The target is a carbonic anhydrase from Candidatus Magasanikbacteria bacterium.

Target sequence: MAKQIESALVRCMDYRLTSRVNTWMEEQGIMDMCDIISLAGASQAVVVDVDSPDARCLLRQIRLAKELHGIQTLYLMHHTDCGAYGGHGAFENETQEQEKHIADMHKAKKLIEEQFDTLSVVCVLAVMTSDTDIDFVEQE

Starting minibinder: VRPYLSADLLRRLARQFRYLGIDYIDAELYYNDKIDRYMYRFYLYDRDGKKRAISRYALYDDPSDYPRYFRLYYRDGKFYFERL

Predicted complex (target, then binder):
Amino acid sequence: MAKQIESALVRCMDYRLTSRVNTWMEEQGIMDMCDIISLAGASQAVVVDVDSPDARCLLRQIRLAKELHGIQTLYLMHHTDCGAYGGHGAFENETQEQEKHIADMHKAKKLIEEQFDTLSVVCVLAVMTSDTDIDFVEQE
Amino acid sequence: VRPYLSADLLRRLARQFRYLGIDYIDAELYYNDKIDRYMYRFYLYDRDGKKRAISRYALYDDPSDYPRYFRLYYRDGKFYFERL
């Protein structure tokens, strides 16, 4: 029988995230209490086309985490310099890049909350400050 | 008693002071019943008093003597702690 846990995290597949995201999860108190859903661009697929195979897969994983594990919170995490968005070079500056990720996370949050009305969705931006350092910034 | 804040957390907060234009951080101690653990909630304000961000920090030690509220400042590379 599956253990009930508090949350799930949607994050990008980018390898630079693994260690620092685990530290961040410990800081949130959710280490060992959080399902991991990882795919390139994180919630981008839902924003681009909610009916795409990637979006359907992501939404199915969220549904399973809720139905099997009882999650109450979904963390949507995007990171800067994300390959699915073309990296830093796809943007004129850091402000434009961060605003794009924040807007997409909020759009994804609305879409997900519409389908999962009891799920609390929290948007987090992982700002890559170097290859080894990440600032995690929760969005309102 | 000042709460224990890890070196990693303090380093990240210092970058947020410099990177996000943060002037001060207000911290509130609360119990998170979803994870059965005390946490600090940090509210990051710019110099105009606008809240720029919220973050959270789980406590793994005994918080009995920790302040319910405090404020952090960062000036000349040093943190200043003010109990509220």

All structures and binding effects here come from computation; none has been measured.

## Trial 1: I54V

Problem: Would I54V hurt how this binder sticks to the target?

Solution: No, no real effect is predicted. I54, on the binder's third strand, rests against target E140, while the shorter valine only grazes E138. That contact seems to contribute little, and the starting design remains the incumbent.

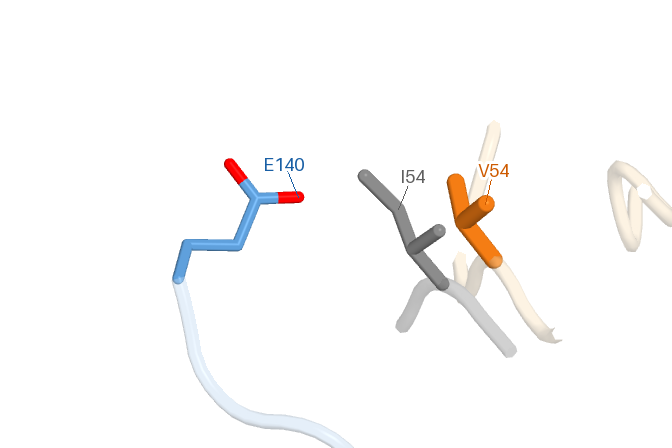
I54V beside target E140, with the old side chain gray, the new one orange and target residues blue. Throughout, dashed lines are the polar contacts of just the one model drawn; the description keeps to bonds found in a majority of the models.

## Trial 2: R12S

Problem: Would R12S tighten or loosen the grip on the target?

Solution: Neither, by prediction. In the binder's first helix, R12 forms a salt bridge with target E27; serine instead hydrogen-bonds to target D135. In this pose one polar contact may substitute for the other. The incumbent stays.

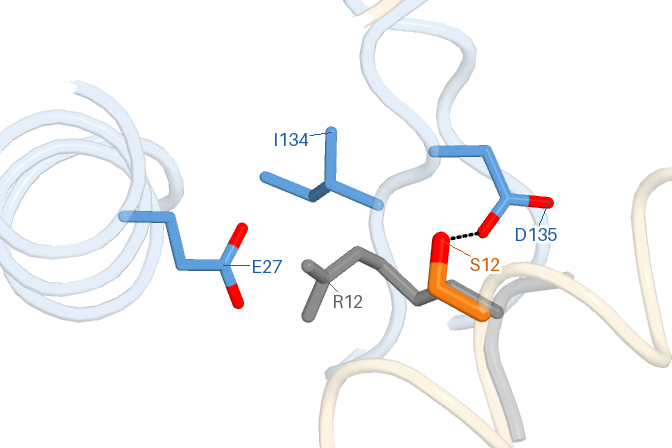
R12S with target E27, I134 and D135.

## Trial 3: S55M

Problem: How does S55M look for binding?

Solution: Very promising: predicted binding improves greatly. S55, on the third strand, has no lasting target contact, whereas methionine packs against V137 on a target strand. The pose shifts, and binder R12 leaves target E27, gaining a salt bridge to D133, a hydrogen bond to the I134 backbone and packing against D135. The long nonpolar side chain plausibly settles the binder where its arginine is better used. This becomes the incumbent.

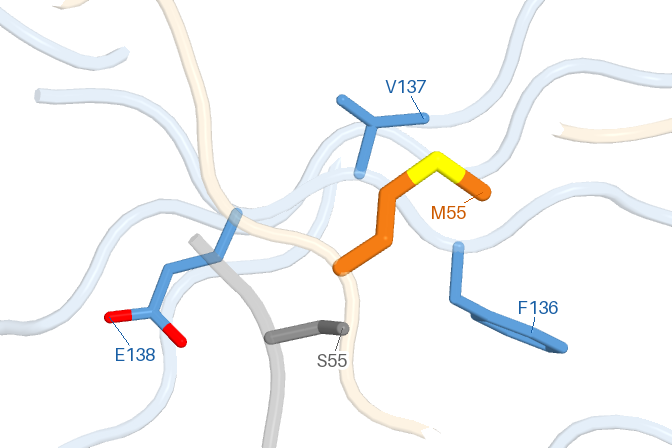
S55M with target F136, V137 and E138.

## Trial 4: R12Y

Problem: Up, down or flat: how does R12Y affect binding?

Solution: Down, as modelled. R12 now pairs with target D133 and D135 and hydrogen-bonds to the I134 backbone. Tyrosine keeps only the packing against D135, and an uncharged ring is probably a poor substitute beside these acids. The change is dropped.

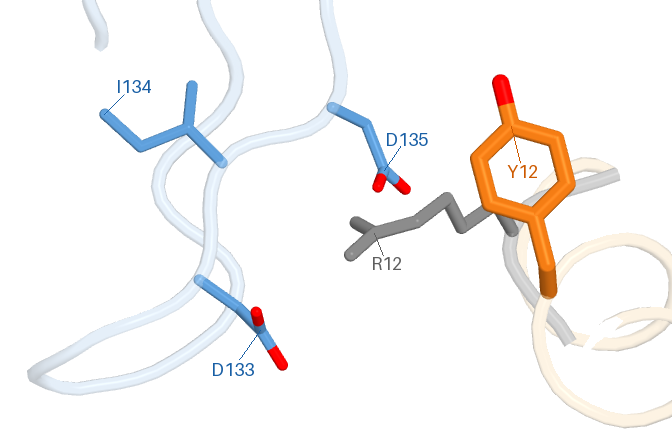
R12Y with target D133, I134 and D135.

## Trial 5: M55V

Problem: Would M55V hurt the binder's hold?

Solution: Yes, it is predicted to hurt badly. Methionine lies against target V137, but valine only brushes F136, and binder R12 loses its bond to the target's I134 backbone. Since serine also does poorly here, reach appears to matter along with nonpolar character. M55 stays.

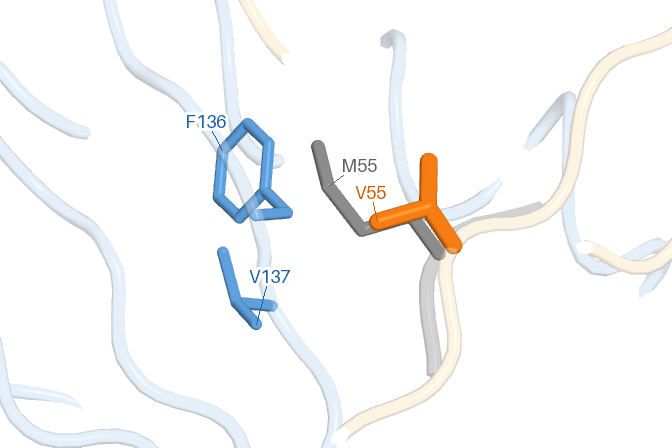
M55V with target F136 and V137.

## Trial 6: R12E

Problem: Would R12E tighten or loosen the grip?

Solution: Loosen it greatly, the prediction says. Glutamate replaces the positive charge that pairs with target D133 and D135, and no reliable pose emerges. Repulsion between acids is the likely cause. The incumbent stands.

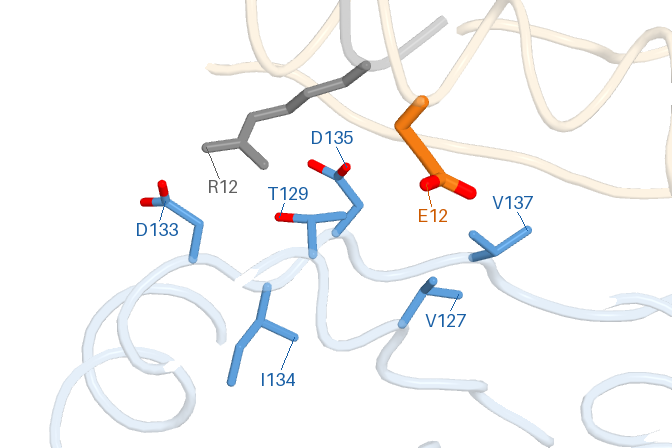
R12E with nearby target residues, including D133, I134 and D135.

## Trial 7: I54L

Problem: How does I54L look for binding?

Solution: Poor; predicted binding deteriorates. In the incumbent, I54 packs against target E138 and shares a backbone hydrogen bond with it, as paired strands do. Leucine preserves both, so the contacts do not explain the loss. I54 is retained.

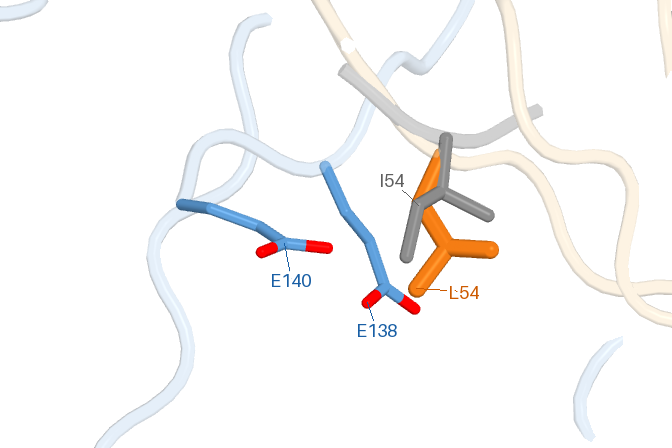
I54L with target E138 and E140.

## Trial 8: R52Y

Problem: Up, down or flat: what does R52Y do to binding?

Solution: Down, by computation. R52, on the third strand, only skims target E138, Q139 and E140, and tyrosine skims just Q139. Elsewhere, binder M55 comes off target V137 and binder K34 loses its salt bridge to target E6, so the harm may be indirect. The incumbent stays.

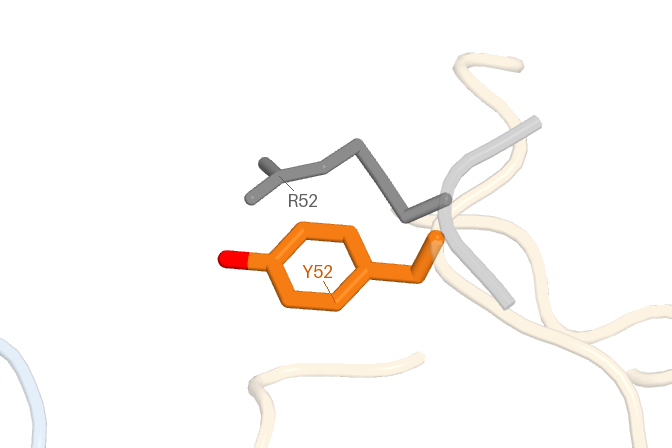
R52Y, with no target residue near enough to draw.

## Trial 9: I54M

Problem: Would I54M hurt how the binder sticks?

Solution: No, binding is expected to stay about level. Methionine keeps isoleucine's backbone bond and packing with target E138. The position tolerates some variety, though the contacts do not show why methionine fares better than leucine. The change is not kept.

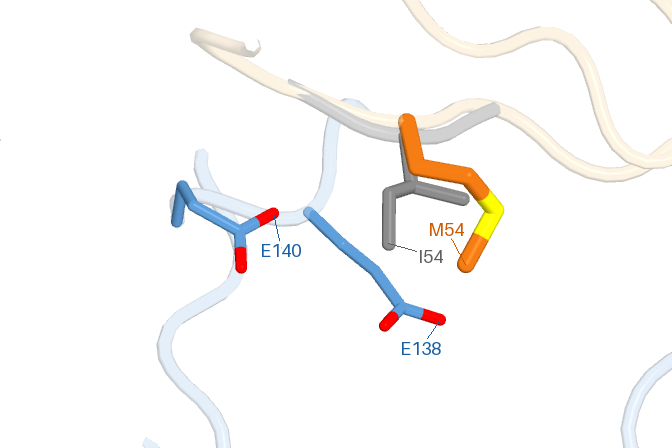
I54M with target E138 and E140.

## Trial 10: R15E

Problem: Would R15E tighten or loosen the hold?

Solution: Loosen it sharply, as predicted. R15, a helical turn from R12, lies against target T129 and forms a salt bridge with D135. With glutamate, the binder finds no dependable placement, probably because an acid now faces that aspartate. R15 stays.

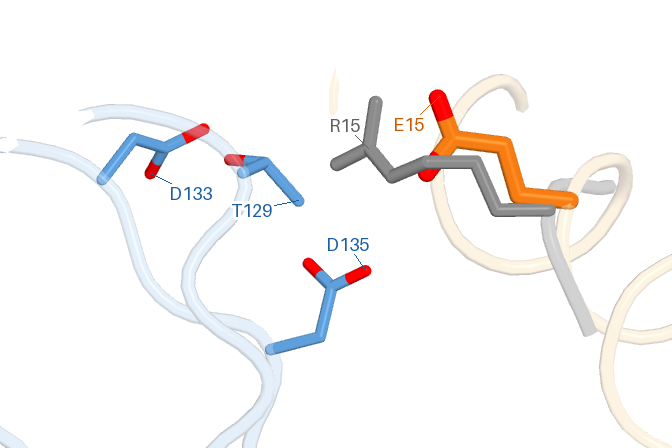
R15E laid onto the earlier design's pose, with target T129, D133 and D135.

## Trial 11: R52L

Problem: How does R52L look for binding?

Solution: Promising: computed binding improves. Where arginine only skims the target's last residues, L52 makes a backbone-to-backbone hydrogen bond with target E140. Because that bond does not involve the side chain, leucine may help by positioning the strand in a way arginine and tyrosine do not. The new incumbent carries R52L/S55M.

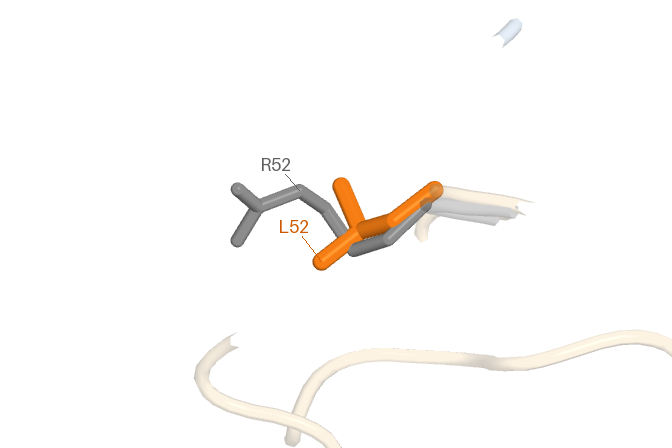
R52L, with no target residue close enough to show.

## Trial 12: L20Y

Problem: Up, down or flat: how does L20Y affect binding?

Solution: Far down, in the prediction. L20, in a loop after the first helix, lightly touches target Q98 and V137. Tyrosine packs against and hydrogen-bonds to E94 on a target helix, but binder Y19 loses those same contacts. The pose shifts, and binder Q16 lets go of target D135. The larger ring seems to displace useful interactions, so L20 stays.

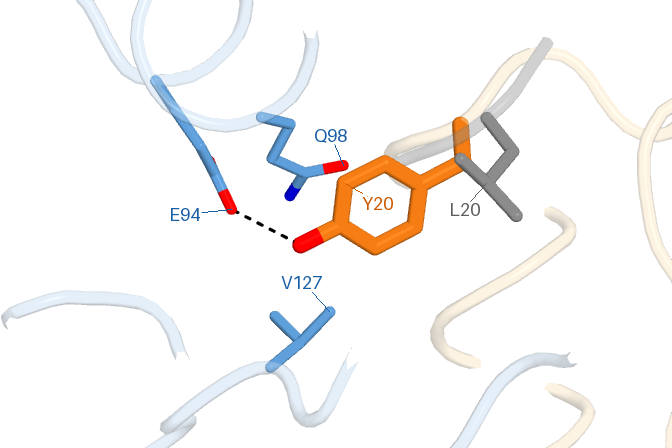
L20Y with target E94, Q98 and V127, the old binder laid onto the new pose.

## Trial 13: R56L

Problem: Would R56L hurt the binder's hold?

Solution: Yes, severe harm is predicted. R56, on the third strand, forms a salt bridge with target E138, and the leucine variant has no trustworthy pose. A nonpolar side chain cannot pair with that acid, which probably explains the loss. The incumbent stands.

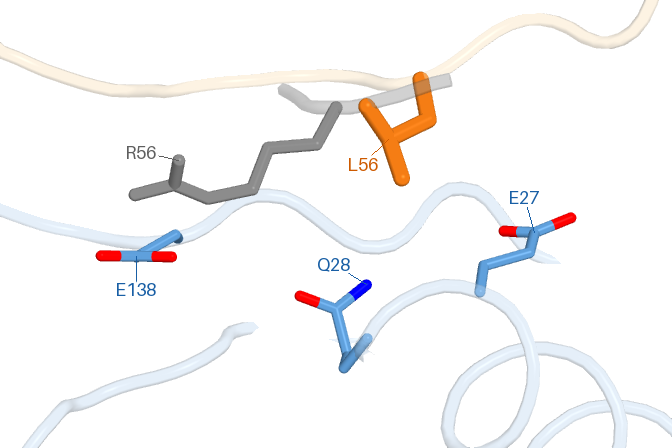
R56L with target E27, Q28 and E138.

## Trial 14: Q16D

Problem: Would Q16D tighten or loosen the grip?

Solution: Loosen it a great deal, as modelled. Q16, in the first helix, hydrogen-bonds to target D135, whereas aspartate sets a like charge against it. The pose shifts, and binder R12 leaves target D133 and I134 and returns to E27. Repulsion appears to undo the arrangement that came with M55. The change is dropped.

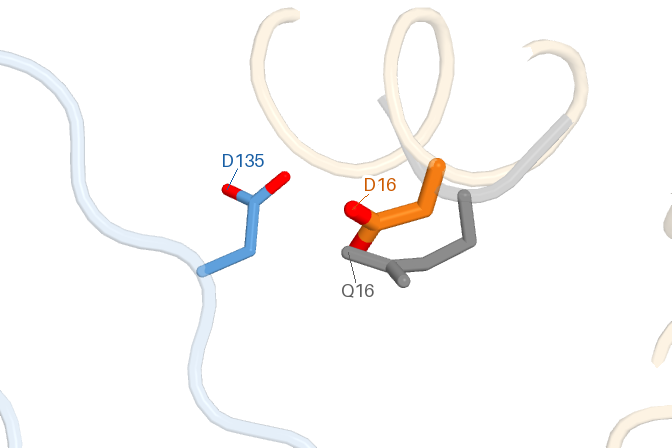
Q16D with target D135, the old binder laid onto the new pose.

## Trial 15: R12G

Problem: How does R12G look for binding?

Solution: Very poor; predicted binding falls steeply. Glycine gives up arginine's bonds to target D133, I134 and D135, and merely grazes D135. The pose shifts, breaking binder Y19's bond to target E94 and binder K34's to E6. Glycine may also weaken the helix. R12 stays: replaceable by serine in the starting pose, it appears central in this one.

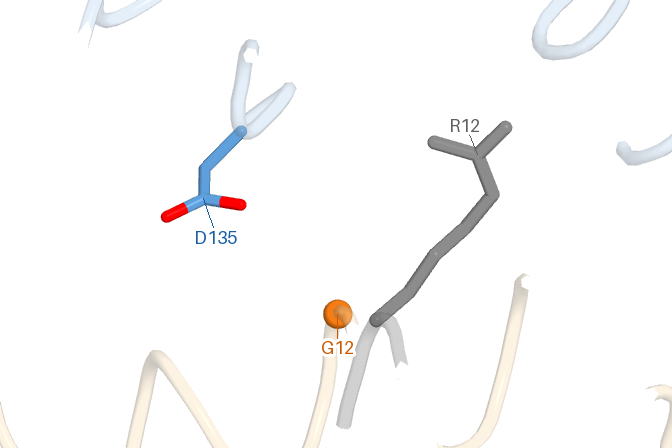
R12G with target D135, the old binder laid onto the new pose.

## Trial 16: E28S

Problem: Up, down or flat: what does E28S do to binding?

Solution: Flat, by prediction. On the binder's first strand, neither E28 nor serine keeps a target contact. Binder I35 and Y60 gain contacts with target E27, while binder N32 loses target Q28 and M55 loses V137. These shifts may offset one another, and they caution against crediting M55's benefit to V137 packing alone. The incumbent stays.

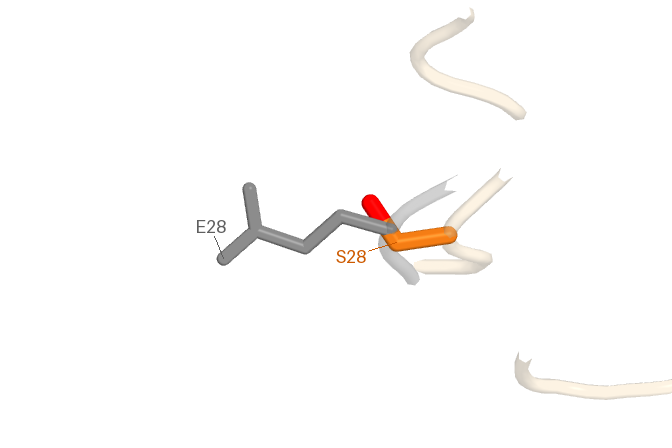
E28S, with no target residue near enough to draw.

## Trial 17: I22A

Problem: Would I22A hurt how the binder sticks?

Solution: No, little difference is predicted. This binder loop position makes no lasting target contact with either residue. Binder Q16 gains packing against target V127, D135 and V137, while binder L52 loses its backbone bond to E140, so that bond may not fully explain leucine's advantage. I22 is retained.

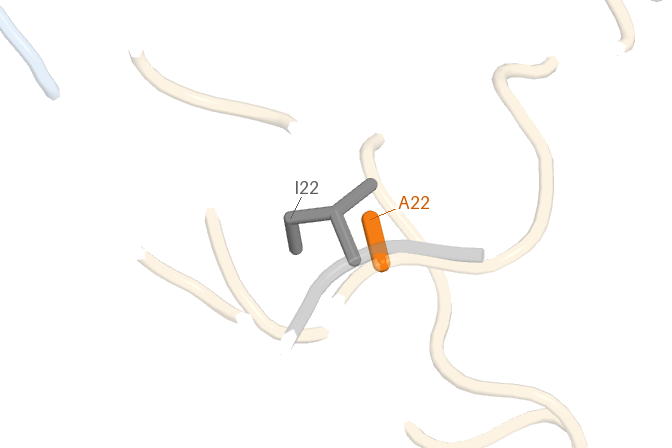
I22A, with no target residue close enough to show.

## Trial 18: D33P

Problem: Would D33P tighten or loosen the hold?

Solution: Neither, as computed. Aspartate and proline both lack a stable target contact here, and the binder's loop seems to accept proline's restricted backbone. The incumbent stays.

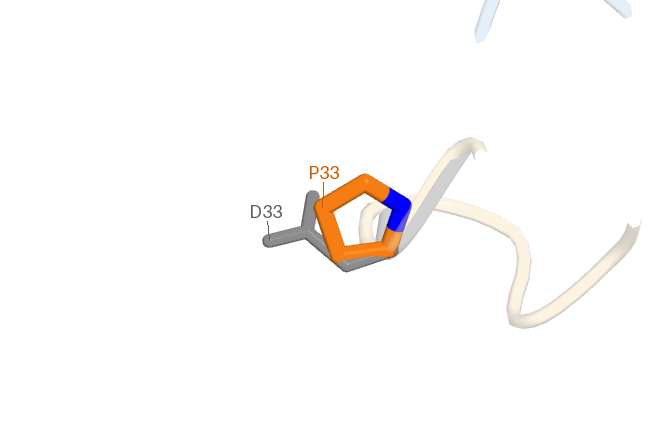
D33P, with no target residue within drawing range.

## Trial 19: M39Q

Problem: How does M39Q look for binding?

Solution: Poor; predicted binding weakens. M39, on the second strand, brushes E27 and Q28 on a target helix. Glutamine hydrogen-bonds to the E27 backbone, but binder A58 loses its bond and packing with E27, and binder N32 loses its bond to Q28. The new polar group may compete with better-placed partners. M39 stays.

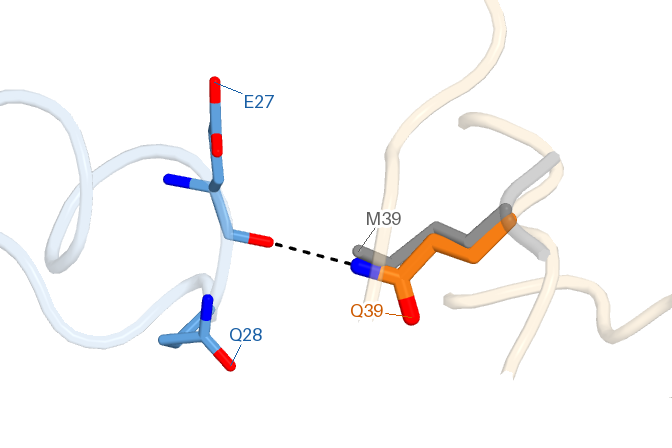
M39Q with target E27 and Q28.

## What this target wants

The best design carries R52L/S55M. It is predicted to bind far better than the start, with a confidently modelled interface.

Final sequence: VRPYLSADLLRRLARQFRYLGIDYIDAELYYNDKIDRYMYRFYLYDRDGKKLAIMRYALYDDPSDYPRYFRLYYRDGKFYFERL

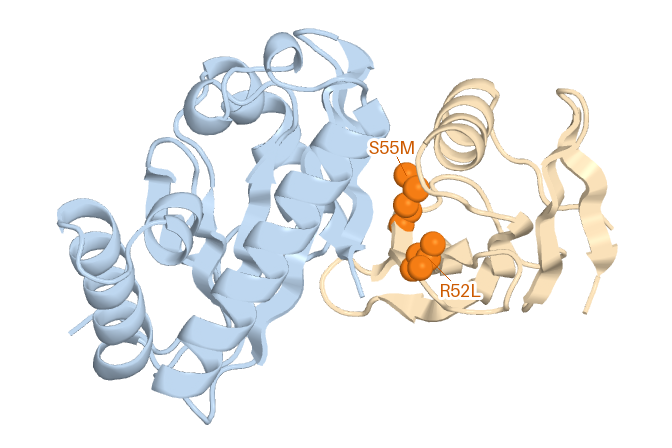
The final complex, with the target pale blue, the binder pale orange and side chains that differ from the start as orange spheres.

The predictions favor a binder that meets the target's acidic final strand with positive and polar groups. In the binder's first helix, that means R12 at target D133, I134 and D135, supported by R15 and a neutral hydrogen-bonding Q16 at D135. On the third strand, it means R56 at target E138.

That binder strand also pairs with the target's backbone, through I54 at E138 and L52 at E140. The predictions favor long, nonpolar methionine at 55 beside target V137, leucine at 52, and isoleucine or methionine at 54. Around this core, binder Y19 meets target E94, K34 meets E6, N32 meets Q28 and A58 meets E27, though none of these is changed directly. Binder positions 22, 28 and 33 tolerate the substitutions tried.

The predictions argue most strongly against acids at binder positions 12, 15 and 16, glycine at 12, valine at 55, leucine at 56 and tyrosine at 20. They also disfavor tyrosine at 12 or 52, leucine at 54 and glutamine at 39. As L20Y and M39Q suggest, a new hydrogen bond is a poor trade when neighboring residues lose theirs.